Target, a t-SNARE coiled-coil homology domain-containing protein from Haloferax: MARVRDELTKASESMKRALNEAQEDVSEGVNDASERVSRLVDDAKDETRQTTDSLRGDIDKMIADLDGLIDQATDETREHLEETRSRLSNARDALAGKTEGTSSGEEADD

Starting design, a 72-residue minibinder: SDPFFLALLYALVSYVKFLIARADQAAAAVRREGSSREQRRRLRRLRRVKRYLRNAKSRLEAAIEELERIMQ

A model of the two together, with the target as the first chain:
């Protein structure tokens, strides 16, 4: 876990540097992804319902943003976006399985 | 929480791959505009962006490898 956290920290720093160099062309989502990586490191130490709900919300928002981008995308870009969307959906499903073990809330049927 | 983290890390790698592709497309668009001083600066900046994104991808992949090793 310490090594995983170290690598995630380095990835977050590199994402932030990319954002600082990027113009409007590639900046959307990079900041959110960097913040989510940092929060995932914190979540590994402290699993709370508030943190899990926030992560689910951010994943849903990223999927919605991807759906809009997919509608506008062509060829190679579309393929990358659809792959990303599929993997985010997998992460959302895995997170739902985690929250089912923690609480019997609204996600039990979904 | 390891299955959730693993799924999320794979999603983040895929997202960074998309950003690298978008940076490549931006660079191609700048090249089509010509070779002015401003356009050369934009290309150098996009090259740095791609370098940082590739590094982030490599770090995420290293995190995936370590996490999978731990889960065994």
């Amino acid at each position: 876990m310490a090594r995983v956290r170290d690598e995630l920290t380095k990835a977050s720093e590199s994402m932030k540097r990319a954002l600082n160099e990027a113009q409007e062309d590639v900046s959307e989502g990079v900041n959110d992804a960097s913040e989510r990586v940092s929060r995932l490191v914190d979540d590994a130490k402290d699993e709370t319902r508030q943190t899990t709900d926030s992560l689910r919300g951010d994943i849903d928002k990223m999927i919605a943003d991807l759906d809009g981008l997919i509608d506008q995308a062509t060829d190679e870009t579309r393929e990358h976006l659809e792959e990303t969307r599929s993997r985010l959906s997998n992460a959302r499903d895995a997170l739902a399985g985690k929250t089912e073990g923690t609480s019997s809330g609204e996600e039990a049927d979904d | 929480s390891d299955p959730f983290f693993l799924a999320l890390l794979y999603a983040l790698v895929s997202y960074v791959k998309f950003l690298i592709a978008r940076a490549d497309q931006a660079a191609a668009a700048v090249r089509r505009e010509g070779s002015s001083r401003e356009q050369r600066r934009r290309l150098r900046r996009l090259r740095r962006v791609k370098r940082y994104l590739r590094n982030a991808k490599s770090r995420l992949e290293a995190a995936i490898e370590e996490l999978e090793r731990i889960m065994q």

The site was a largely helical surface. The binder's first helix set Phe4, Tyr15 and Phe18 against hydrophobic target residues, including Leu55, Leu95, Met62 and Leu81. Its second helix followed the target's N-terminal stretch, where Ala11, Met15 and Ala18 lay among charged residues such as Arg3, Glu7 and Glu21. All structures and effects described here were predicted by modelling, and none was tested experimentally.

The first variant changed binder Leu19 to Asn, in the first helix, and was predicted to be harmless. Leucine had only grazed target Met15 and Val30, while asparagine rested against target Gly29. There was apparently little packing to lose. The starting design remained the incumbent, the best design so far.

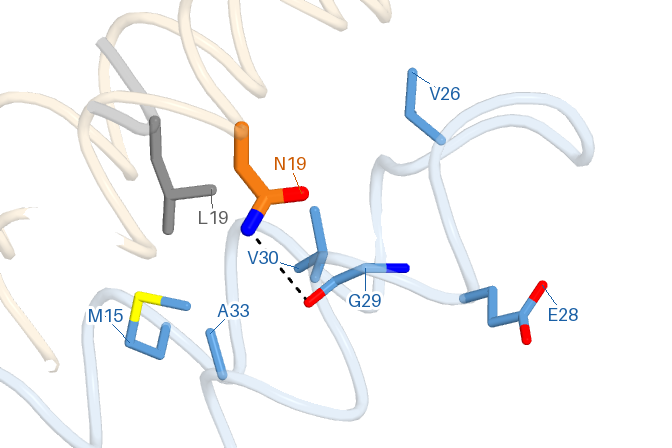
Binder Leu19 to Asn near target Met15, Gly29 and Val30, with the old side chain gray, the new one orange and target residues blue. Only one of the repeated predictions is pictured each time, with dashes for its possible hydrogen bonds; the description keeps to bonds found in a majority of the models.

Changing Tyr52 to Leu in the binder's second helix left expected affinity about the same and was not kept. Leucine preserved both the packing against target Arg17, Ala18 and Glu21 and the backbone hydrogen bond to target Ser14, suggesting that an aliphatic side chain could stand in for the ring.

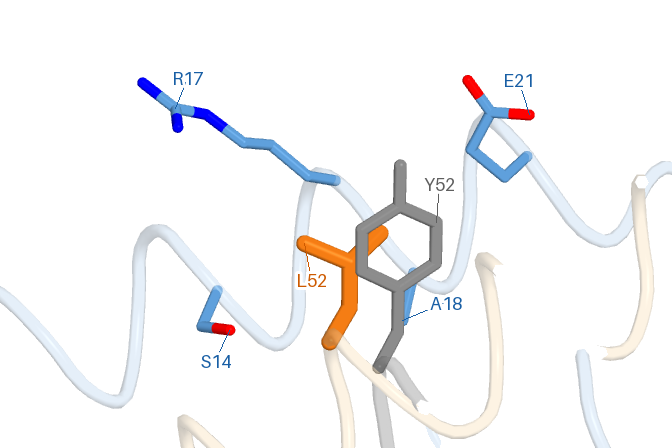
Binder Tyr52 to Leu beside target Ser14, Arg17, Ala18 and Glu21.

Binder Ala21 to Gly, in the first helix, was predicted to be neutral, so the incumbent stood. Alanine's methyl group had scarcely reached target His80, and glycine made no lasting contact. So marginal an interaction probably contributed little.

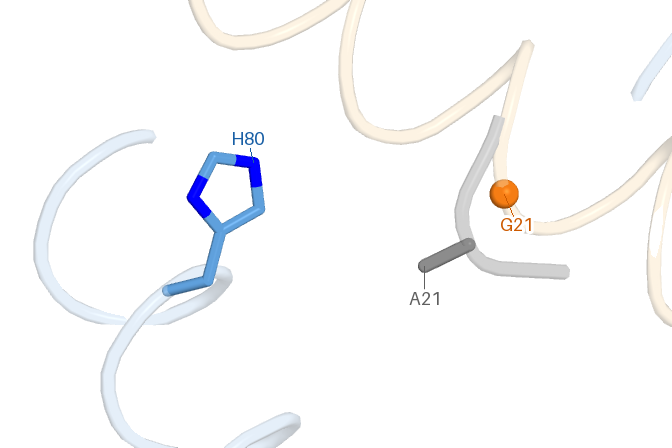
Binder Ala21 to Gly next to target His80.

Near the binder's N-terminus, Pro3 to Glu was expected to enhance affinity greatly, and this variant became the incumbent. Both residues merely brushed target Ala94, so direct contacts did not explain the gain. Elsewhere, binder Phe4 reached target Ile59, and binder Tyr15 gained a backbone hydrogen bond to target Thr84. Glutamate's charge generally suits the start of a helix, and the change may have let the first helix settle better.

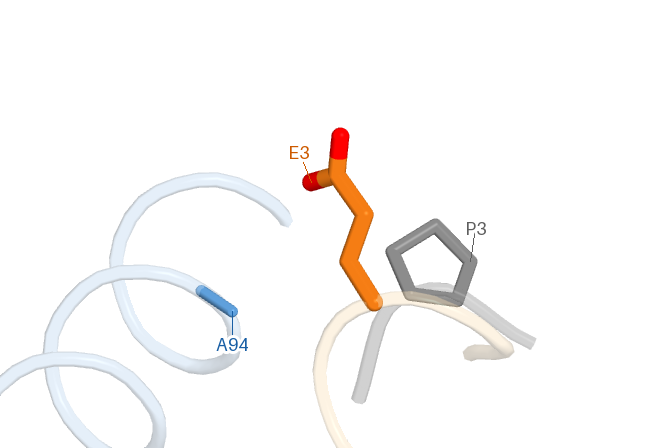
Binder Pro3 to Glu near target Ala94.

With Glu3 carried forward, binder Leu12 to Asp was predicted to be harmful and was dropped. This first-helix leucine had lain against target Arg36 and Val37; aspartate touched target Arg36 and Leu40 but formed no salt bridge. Binder Ala7 also lost target Ala91, and binder Tyr10 and Ala11 lost target Arg87. An unpaired charge beside hydrophobic residues was a plausible cost.

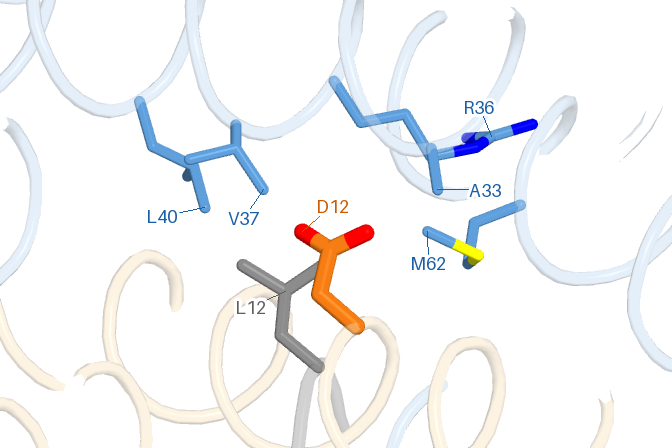
Binder Leu12 to Asp among target Arg36, Val37 and Leu40.

A large reduction in affinity was expected from Phe18 to Met, further along the binder's first helix. The ring had rested on target Thr77 and Leu81. Methionine kept target Leu81 but exchanged Thr77 for Leu66 and Leu69. Those new hydrophobic contacts apparently could not replace the fit of a flat, rigid ring, and Phe18 stayed.

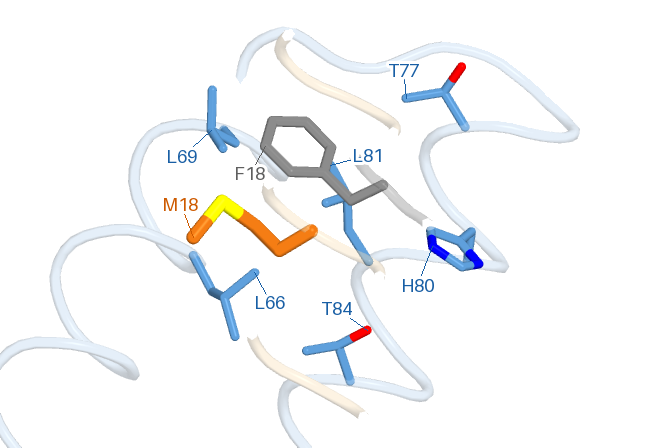
Binder Phe18 to Met with target Leu66, Leu69, Thr77 and Leu81.

Binder Phe4 to Asp was predicted to be very harmful and was discarded. From the start of the first helix, phenylalanine had reached into a cluster of target Leu55, Ile59, Ala91 and Leu95. Aspartate retained only Leu95, probably being too short and too polar for this greasy pocket.

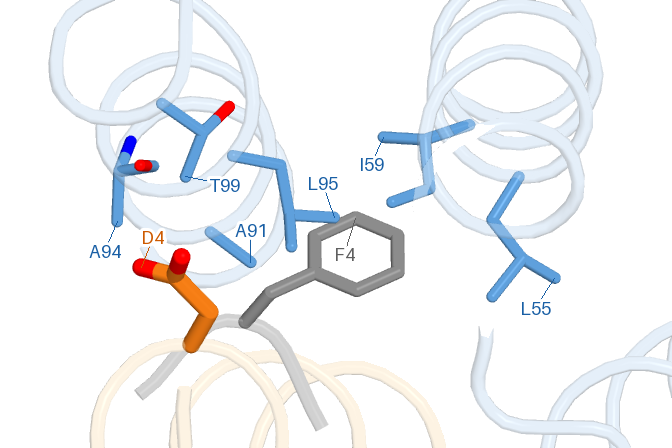
Binder Phe4 to Asp facing target Leu55, Ile59, Ala91 and Leu95.

The variant with Lys17 to Tyr in the binder's first helix was expected to have reduced affinity and was set aside. Either side chain leaned on target His80, leaving no clear local explanation. Further off, binder Phe4 lost target Ala91 and binder Ser14 lost target Glu83, so the bulkier residue may have nudged the helix.

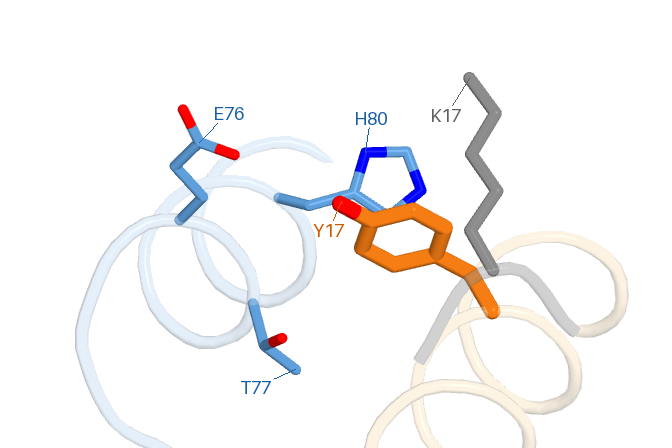
Binder Lys17 to Tyr near target Glu76, Thr77 and His80.

Binder Phe4 to Ile was expected to reduce affinity sharply, leaving the incumbent in place. Isoleucine held target Leu55 and Leu95 but lost Ile59 and Ala91. New salt bridges, including one from binder Asp2 to target Arg49, did not compensate. The pocket seemed to require the ring's reach and shape as well as its hydrophobicity.

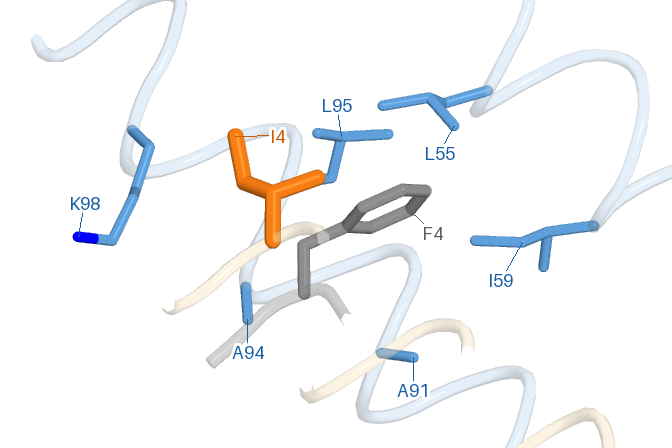
Binder Phe4 to Ile among target Leu55, Ile59, Ala91 and Leu95.

Changing binder Phe4 to Tyr was predicted to do substantial harm, and phenylalanine was retained. Tyrosine still met target Leu55, Ile59 and Leu95, losing only Ala91. That modest difference hardly accounted for the size of the effect; the added hydroxyl may have been costly to accommodate in nonpolar surroundings.

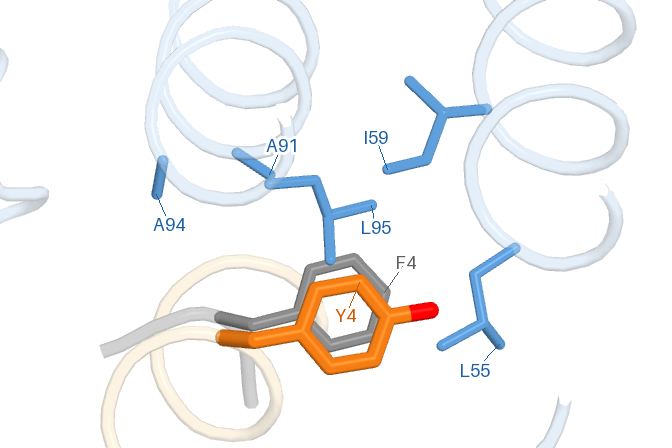
Binder Phe4 to Tyr beside target Leu55, Ile59, Ala91 and Leu95.

On the second helix, binder Tyr52 to Gln was predicted to be harmful and was not adopted. Glutamine stayed against target Arg17 and Ala18 but lost the packing with target Glu21 and the backbone hydrogen bond to target Ser14. Leucine had earlier preserved both, suggesting that nonpolar bulk mattered here more than aromaticity.

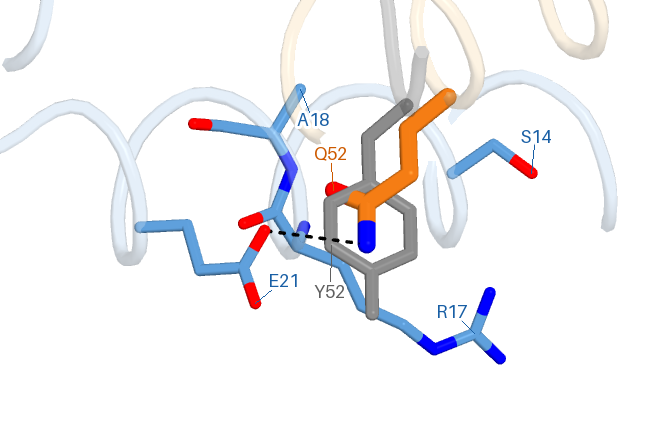
Binder Tyr52 to Gln with target Ser14, Arg17, Ala18 and Glu21.

Leu8 to Ile, in the binder's first helix, was expected to reduce affinity greatly and was rejected. Both isomers touched target Leu40, but isoleucine met target Leu95 instead of Ala91. One turn away, binder Phe4 lost target Leu55, Ile59 and Ala91. Branching closer to the backbone may have pushed that neighbouring ring out of its pocket.

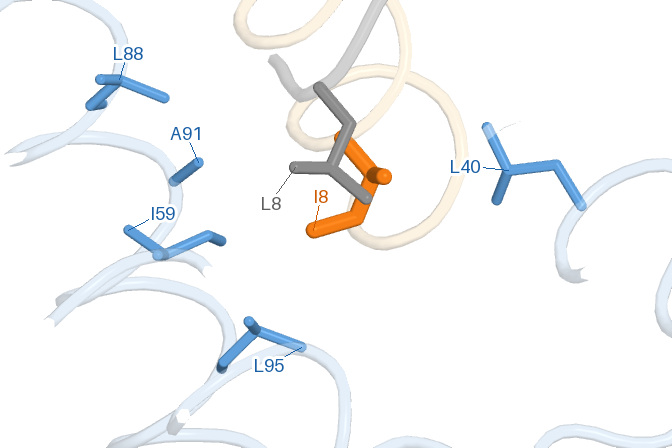
Binder Leu8 to Ile near target Leu40, Ile59, Ala91 and Leu95.

The prediction for binder Phe18 to Asn was strongly harmful, and the incumbent held. Asparagine kept target Leu81 but, like methionine, lost target Thr77, while adjacent binder Lys17 came away from target His80. With both a polar and a flexible hydrophobic replacement faring badly, the ring itself appeared important.

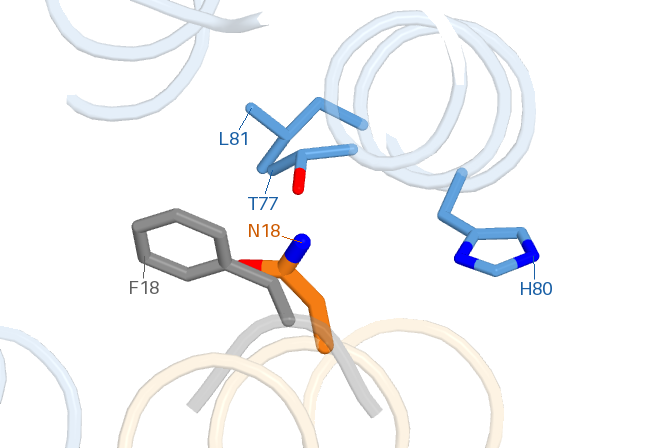
Binder Phe18 to Asn facing target Thr77, His80 and Leu81.

Binder Leu19 to Ile was expected to reduce affinity and was not kept. In the incumbent, leucine lay on target Gly29 and Val30; isoleucine shifted to Val30 and Ala33. Binder Phe4 lost target Ile59, and binder Tyr15 lost its backbone hydrogen bond to target Thr84. Since asparagine had been tolerated in the starting design, branching near the backbone was a possible cause.

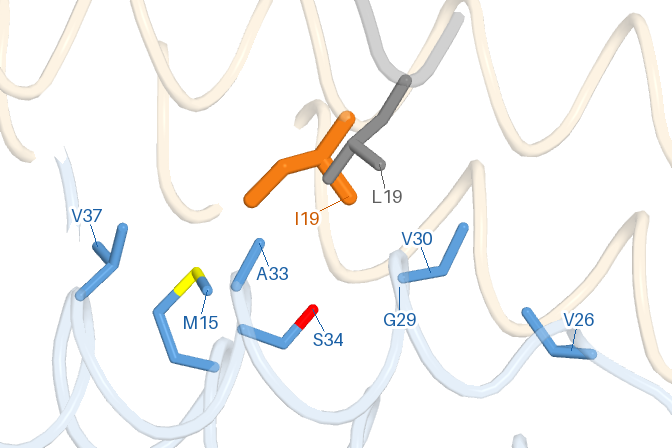
Binder Leu19 to Ile beside target Gly29, Val30 and Ala33.

Toward the end of the second helix, binder Glu66 to Trp was predicted to be helpful, and it joined Glu3 in a new incumbent. Glutamate had contacted target Arg3 and Val4, whereas tryptophan touched only Arg3. An indole can lie favorably against arginine, though the local contacts did not establish the cause. The first helix also adjusted: binder Phe4 exchanged target Ile59 for Ala44, binder Leu12 reached target Val41, and binder Tyr15 gained a hydrogen bond to the backbone of target Ser34.

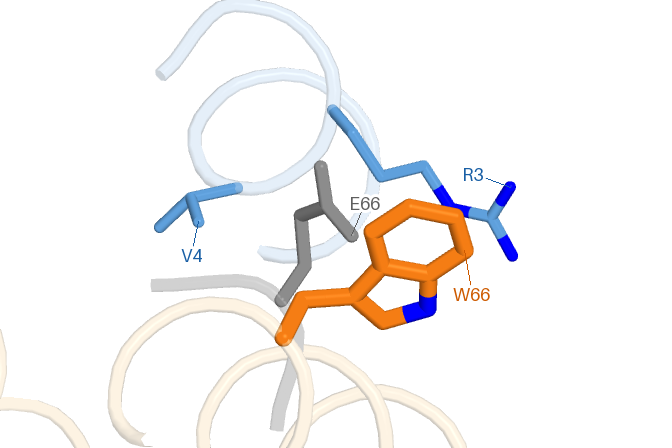
Binder Glu66 to Trp next to target Arg3 and Val4.

Tyr10 to Arg in the binder's first helix was predicted to be harmless but brought no advantage, so it was not carried forward. Arginine lay against target Arg87 as tyrosine had, now bringing like charges together. The retained packing, perhaps with solvent screening the charges, may have made this tolerable.

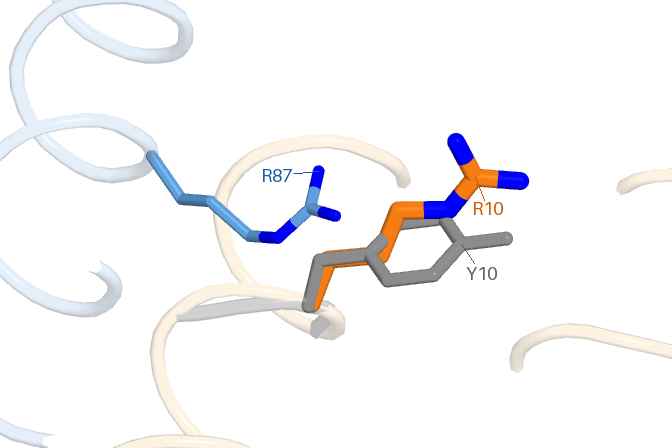
Binder Tyr10 to Arg alongside target Arg87.

Binder Ala11 to Gln, in the first helix, was predicted to be severely harmful and was dropped. Alanine had nestled against target Arg87 and Leu88. The variant could not be placed reliably on the target, so its contacts were unknown. Most likely, the longer polar side chain had no room where the helices approached closely.

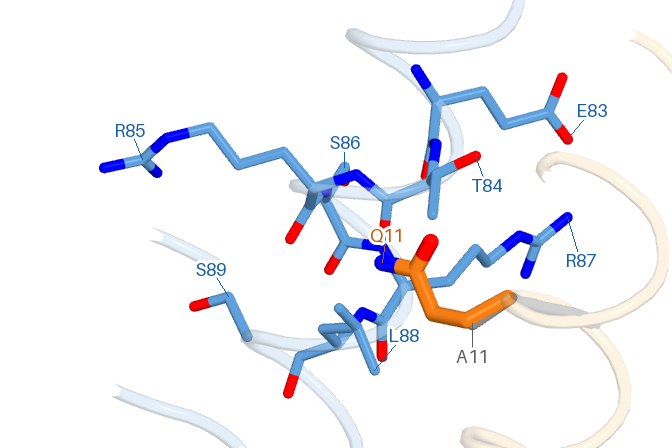
Binder Ala11 to Gln, with the variant overlaid on the incumbent's pose, near target Thr84, Arg87 and Leu88.

Changing binder Phe4 to Leu was expected to reduce affinity steeply, and the incumbent was retained. The ring had contacted target Ala44, Leu55, Ala91 and Leu95; leucine reached only target Leu95 and Lys98. Every replacement tried here had lost target Ala91, consistent with a pocket closely fitted to an unsubstituted phenyl ring.

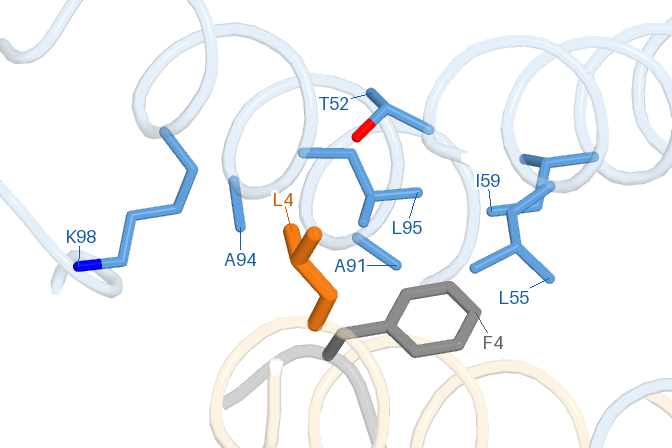
Binder Phe4 to Leu with target Leu55, Ala91, Leu95 and Lys98.

The best design overall combined Pro3 to Glu with Glu66 to Trp: SDEFFLALLYALVSYVKFLIARADQAAAAVRREGSSREQRRRLRRLRRVKRYLRNAKSRLEAAIEWLERIMQ

It was predicted to be far better than the starting design, and its interface was modelled with confidence. In this complex, binder Glu3 formed a salt bridge with target Lys98, a possible benefit that had not appeared when the change was first made.

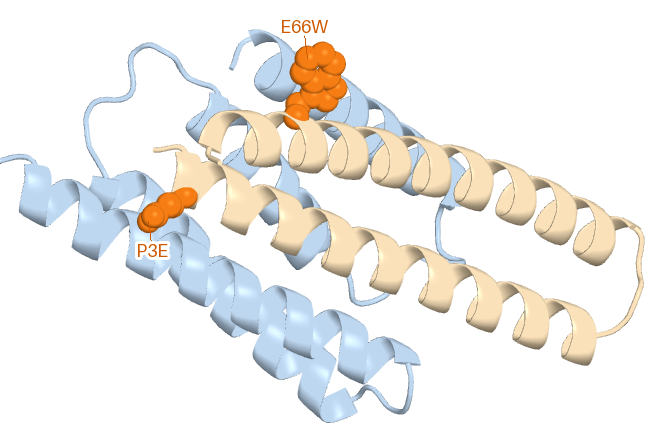
The whole final complex, with the target pale blue, the binder pale orange and the changed side chains, Glu3 and Trp66, as orange spheres.

For this target, the predictions favored a closely fitted hydrophobic face on the binder's first helix. That meant Phe4 in the pocket around target Leu55, Ala91 and Leu95, with binder Leu8 beside it, and binder Phe18 against target Thr77 and Leu81. Between them, the binder did best with a small Ala11 and a nonpolar Leu12. Binder Tyr15 supplied both packing and hydrogen bonds, though it was never varied. On the second helix, position 52 suited tyrosine or leucine over target Arg17 and Ala18. The gains came near the binder's ends, from glutamate at position 3 and tryptophan at position 66, while positions 10 and 21 tolerated the changes tried.

The predictions argued against replacing binder Phe4 or Phe18, even with other hydrophobic residues. They also disfavored isoleucine at binder positions 8 and 19, aspartate at 12, tyrosine at 17, and glutamine at 11 or 52. In the core of this interface, side-chain shape appeared to matter as much as hydrophobicity.